The target is a protein from Methanosarcinaceae containing a ferrous iron transporter FeoA-like domain, and the sequence here may be just one domain of it. Its site spans helix, loop and strand, with a largely hydrophobic patch beside a more polar stretch.

Target sequence: MIAENSHLSLNPSLKTTTLSSMEPKKAGKISHLETKNTGILQKLIAMGILPGMPVTLLRRSPSYLFEVDQTRYAVDREIANHIYVSY

The binder is a nanobody, starting from this sequence: EVQLVESGGGLVQPGGSLRLSCAASGFTISDYRMHWVRQAPGKGLEWIGRIQSDGDIAYAPSLKSLVTISRDNSKNTLYLQMNSLRAEDTATYYCVRGVRVPGGGPQWHWGQGTTVTVSS

Numbering is sequential along each chain and follows no antibody scheme. All structures and binding effects are computed, not measured, and may be mistaken. Each trial mutates the template, meaning the best design so far, and is compared with it.

At the start, binder residues Val37, Leu45, Trp47, Trp108 and Trp110 cover the target's hydrophobic patch around Ile45, Leu50 and Met53. The binder's Arg33, Arg50 and Gln52 face the polar stretch, target Asp69, Gln70 and Thr71.

What does Arg33→Asn do in CDR1, where the arginine hydrogen-bonds to target Thr71 and the backbone of Asp69? Computed binding goes down sharply, and no reliable pose emerges. Asparagine can make hydrogen bonds, but is probably too short to reach these partners.

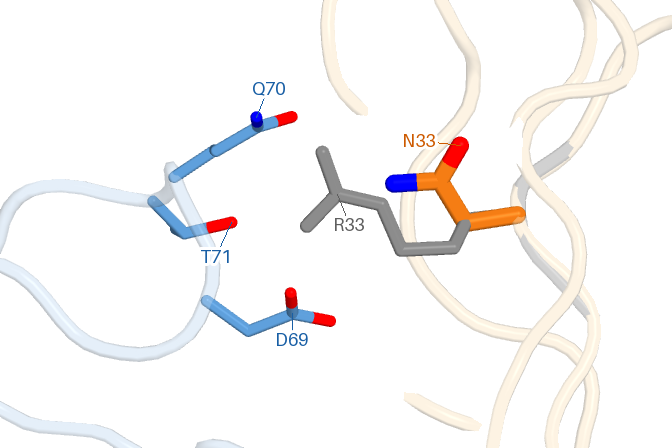
Arg33→Asn is overlaid on the template's pose, with the old side chain gray, the new one orange, and target Asp69, Gln70 and Thr71 blue. The close-ups each come from a single predicted structure, whose polar contacts are dashed; the description keeps to bonds found in a majority of the models.

How about Gln52→Asn, which shortens a CDR2 side chain that hydrogen-bonds to target Gln70? The variant ranks about the same, and the template stays. Asn52 keeps the bond, so either amide seems to serve. Binder Arg50 also gains a hydrogen bond to Gln70, while Trp47 and Trp110 gain packing against target Asp69 and Ile45 respectively, without net predicted benefit.

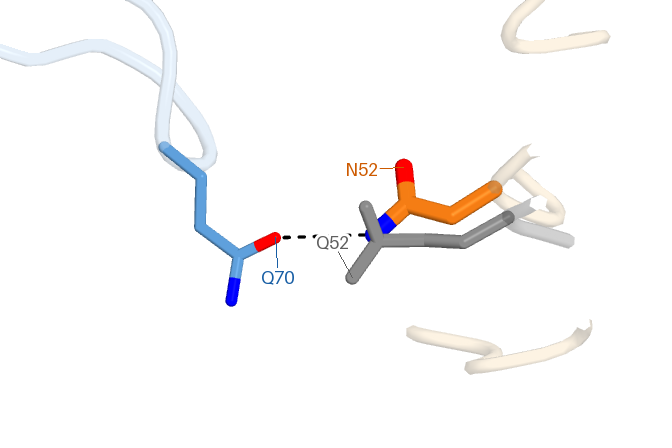
Gln52→Asn is shown beside target Gln70.

What follows from Arg33→His/Trp108→Asn, which replaces both the arginine bonded to target Asp69 and Thr71 and a CDR3 tryptophan lying against target Gly48, Leu50 and Met53? Predicted affinity decreases greatly, and the binder cannot be placed with confidence. Histidine lacks arginine's reach and asparagine lacks tryptophan's broad nonpolar face, so either could be responsible.

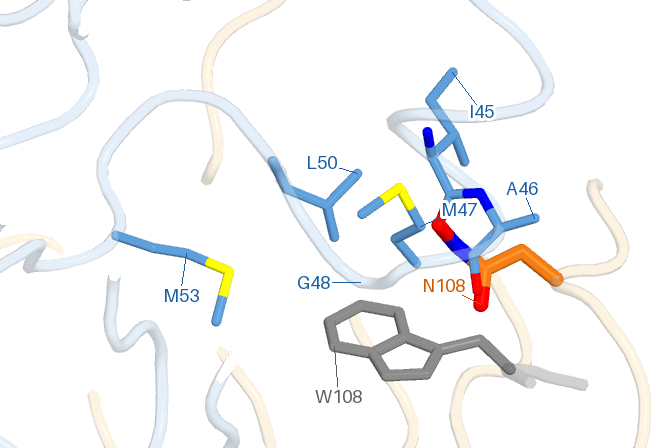
Trp108→Asn is shown with the target patch around Gly48, Leu50 and Met53.

In CDR2, Arg50 rests against target Asp69 and forms a salt bridge with it. How does Arg50→Asp/Trp108→Leu fare, changing that residue along with the tryptophan on the hydrophobic patch? It ranks far lower, with no dependable pose. The new aspartate may repel Asp69, and leucine, though hydrophobic, may cover too little surface.

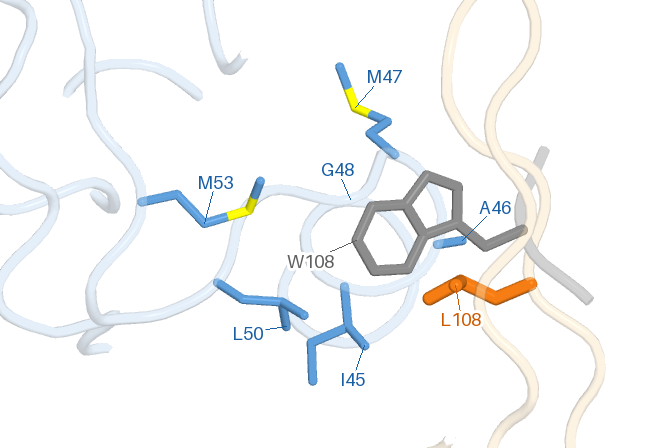
Trp108→Leu appears near target Gly48, Leu50 and Met53.

Can a large aromatic residue, through Arg33→Tyr, take over the hydrogen bonds to target Asp69 and Thr71? This variant is predicted to bind far worse, and its placement is uncertain. A rigid ring with a hydroxyl is probably a poor substitute for a flexible chain ending in a charged group rich in hydrogen-bond donors.

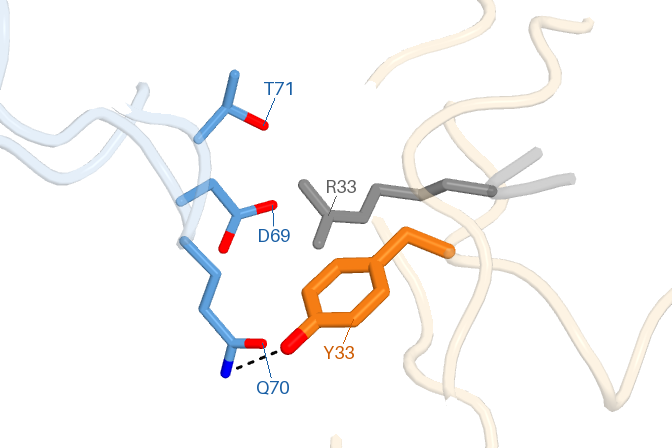
Arg33→Tyr is drawn with target Asp69, Gln70 and Thr71.

What if Trp108→Ser alone replaces the ring covering target Gly48, Leu50 and Met53? Computed binding falls steeply, leaving no trustworthy pose. This isolates position 108, where a small polar side chain presumably leaves the hydrophobic patch uncovered.

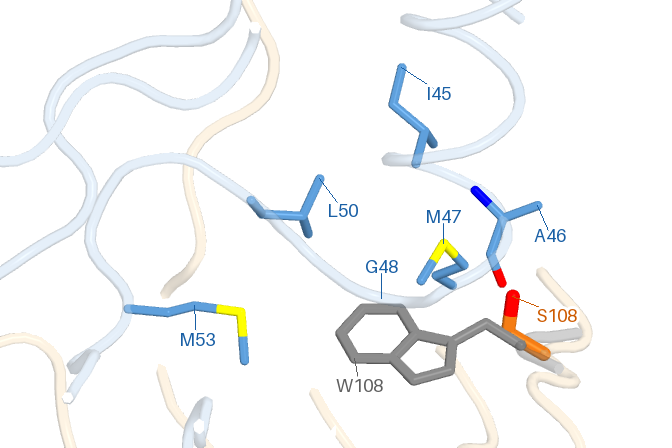
Trp108→Ser is overlaid on the template's pose near target Gly48, Leu50 and Met53.

Where does Arg50→Asp/Val99→Thr land, altering the salt-bridge partner of target Asp69 and a CDR3 valine that only grazes target Thr71? It ranks far below the template, and no clear binding mode is found. Charge reversal looks the likelier cause, since threonine resembles valine in size, but the mutations are not separated.

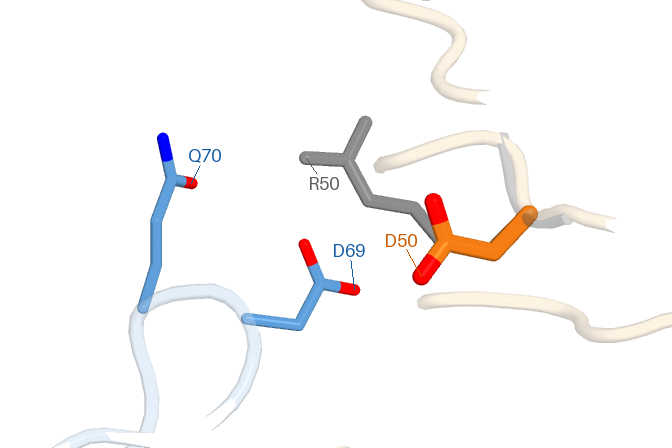
Arg50→Asp is overlaid on the template's pose beside target Asp69 and Gln70.

Glutamine is longer than asparagine, so how does Arg33→Gln do at the position bonded to target Asp69 and Thr71? It is expected to hurt badly, and the complex is not reliably modelled. Glutamine is still shorter than arginine and carries no charge, and either difference may matter.

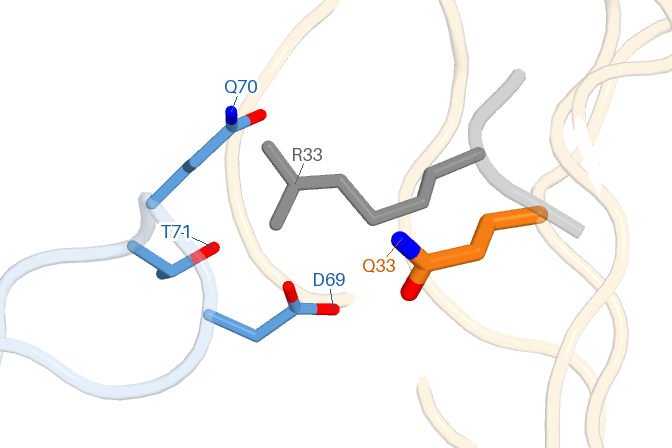
Arg33→Gln is shown with target Asp69, Gln70 and Thr71.

What comes of Gly105→Tyr, at a CDR3 position with no steady hold on the target? The variant is predicted to bind better and becomes the template. Tyr105 makes no steady contact either, but its neighbour Pro106 now packs against target Thr71. Replacing a flexible glycine may restrict the loop to a useful shape, though the contacts alone do not establish this.

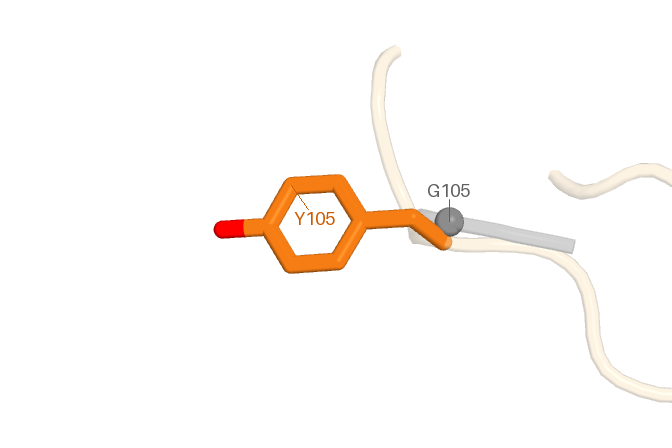
Gly105→Tyr is shown with no target residue close enough to draw.

On this template, what is the effect of Arg33→Met, which puts another long, flexible chain where arginine bonds to target Asp69 and Thr71? Predicted affinity decreases sharply, with no convincing pose. Length alone seems insufficient: like the other replacements here, methionine lacks arginine's charged, hydrogen-donating guanidinium group.

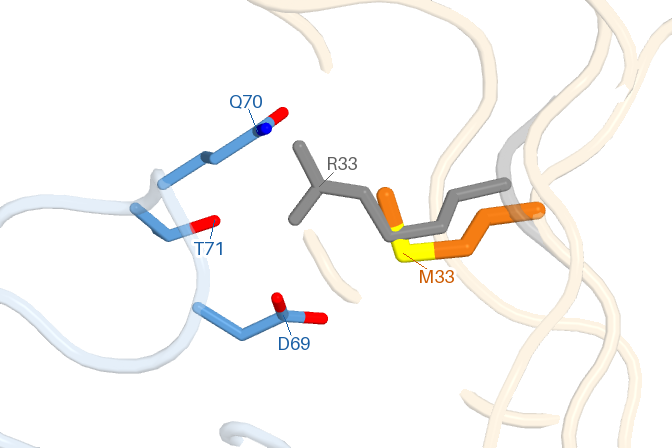
Arg33→Met appears beside target Asp69, Gln70 and Thr71.

Binder Trp108 now has a backbone hydrogen bond to target Ala46 as well as its packing, and Arg50 still pairs with target Asp69. What does Arg50→Ser/Trp108→Leu do? It ranks far lower and yields no settled pose. Serine is neutral, so no new negative charge is needed to explain this result; a lost salt bridge, reduced packing or both could suffice.

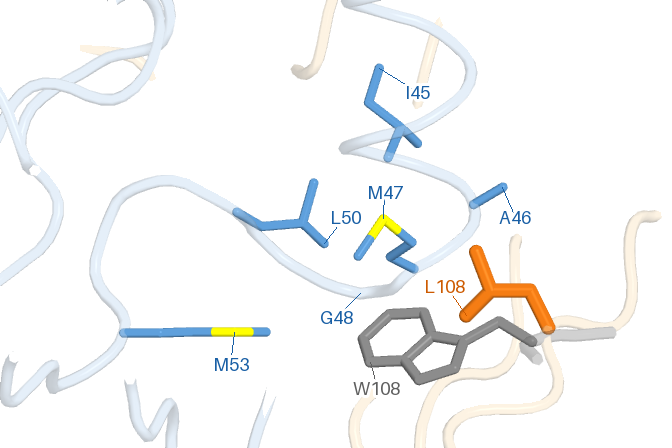
Trp108→Leu is drawn with target residues including Ala46, Gly48, Leu50 and Met53.

Neither the binder's Ser53 in CDR2 nor its Gly98 in CDR3 touches the target consistently, so what happens with Ser53→Pro/Gly98→Gln? Computed binding goes up greatly, and both mutations join Tyr105 in the template. Pro53 has no steady contact, and Gln98 only brushes target Thr71. Elsewhere, however, binder Arg33 gains a salt bridge to target Asp69, and Tyr105 settles against target Met47 and Tyr73. Adding proline and removing glycine both limit backbone freedom, which may position the loops better, though neither mutation can be credited alone.

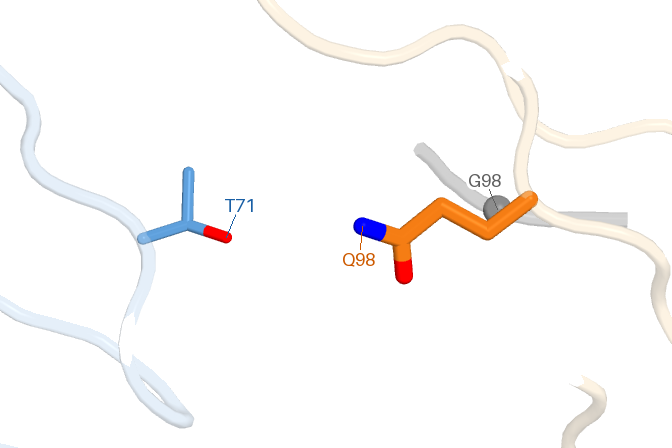
Gly98→Gln is shown near target Thr71.

With those changes in place, how does Trp108→Gln fare where the ring meets target Gly48, Leu50 and Met53? It is predicted to bind far worse. Gln108 keeps the contact with Gly48 but loses Leu50 and Met53, supporting the idea that this position needs a broad hydrophobic surface.

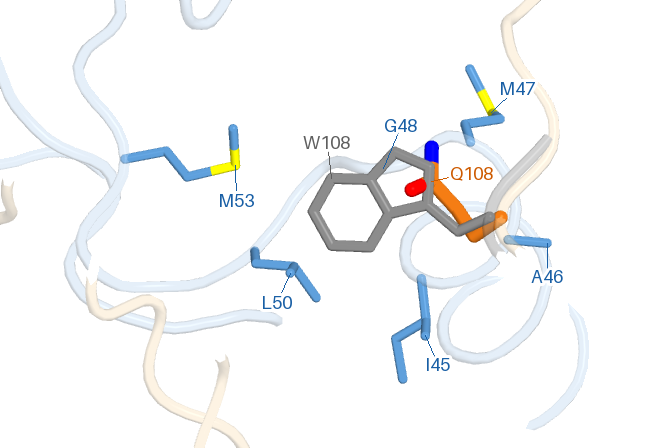
Trp108→Gln appears with the target patch around Gly48, Leu50 and Met53.

Binder Tyr105 now lies against target Met47 and Tyr73 and hydrogen-bonds to the backbone of Ala74. What results from Arg50→Ile/Tyr105→Leu, which also replaces a salt-bridge partner of target Asp69? Predicted affinity drops steeply, and the pose is uncertain. These nonpolar side chains can supply neither the salt bridge nor the hydrogen bond, and either loss may contribute.

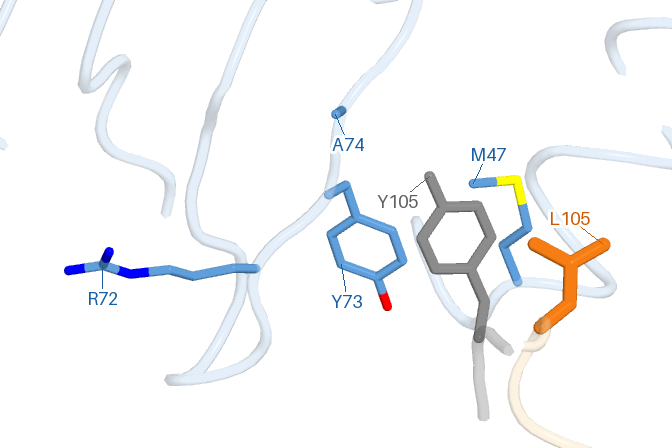
Tyr105→Leu is overlaid on the template's pose near target Met47, Arg72, Tyr73 and Ala74.

And Arg50→Ala/Tyr105→Arg, which removes an arginine facing target Asp69 and introduces one by target Met47, Tyr73 and Ala74? The pair is expected to hurt greatly, and no reliable complex emerges. Alanine cannot form the salt bridge, and arginine may fit tyrosine's niche poorly. Arg50 is never mutated alone, so its share remains an inference.

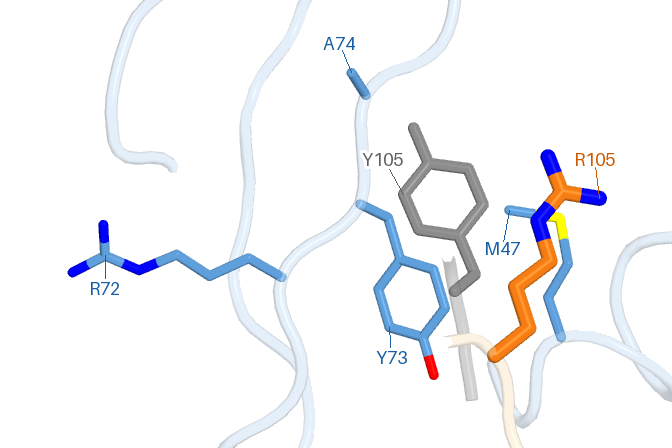
Tyr105→Arg is shown with target Met47, Arg72, Tyr73 and Ala74.

What does Pro106→Met do in CDR3, where the proline rests on target Thr71? The variant ranks far lower. Met106 still touches Thr71, but binder Tyr105 loses its packing against target Met47 and Tyr73 and its bond to Ala74. Proline's constrained backbone probably holds its neighbour in place.

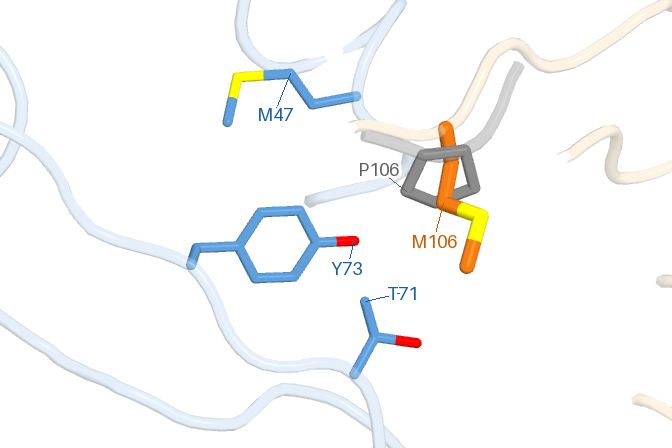
Pro106→Met is drawn with target Met47, Thr71 and Tyr73.

The best design overall carries Ser53→Pro/Gly98→Gln/Gly105→Tyr. It is predicted to bind far better than the start, with a confidently modelled interface.

Final sequence: EVQLVESGGGLVQPGGSLRLSCAASGFTISDYRMHWVRQAPGKGLEWIGRIQPDGDIAYAPSLKSLVTISRDNSKNTLYLQMNSLRAEDTATYYCVRQVRVPGGYPQWHWGQGTTVTVSS

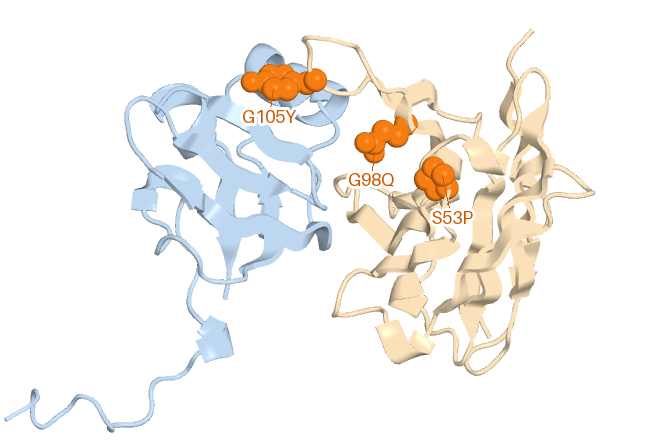
The whole final complex is shown with the target pale blue, the binder pale orange, and side chains that differ from the start as orange spheres.

On the target's polar side, the predictions favor arginines at binder positions 33 and 50, both paired with target Asp69, with the more direct evidence for Arg33. An amide at position 52, glutamine or asparagine, suits target Gln70. On the hydrophobic side, they favor Trp108 over target Gly48, Leu50 and Met53. The framework's Val37, Leu45 and Trp47 complete that cover in the model, though no trial varies them.

The predictions also favor Tyr105 against target Met47 and Tyr73, supported by Pro106 and by the Pro53 and Gln98 pair, which probably shape the loops. They argue against neutral replacements for either arginine, an acidic residue facing target Asp69, smaller side chains at position 108, and giving up the proline at 106.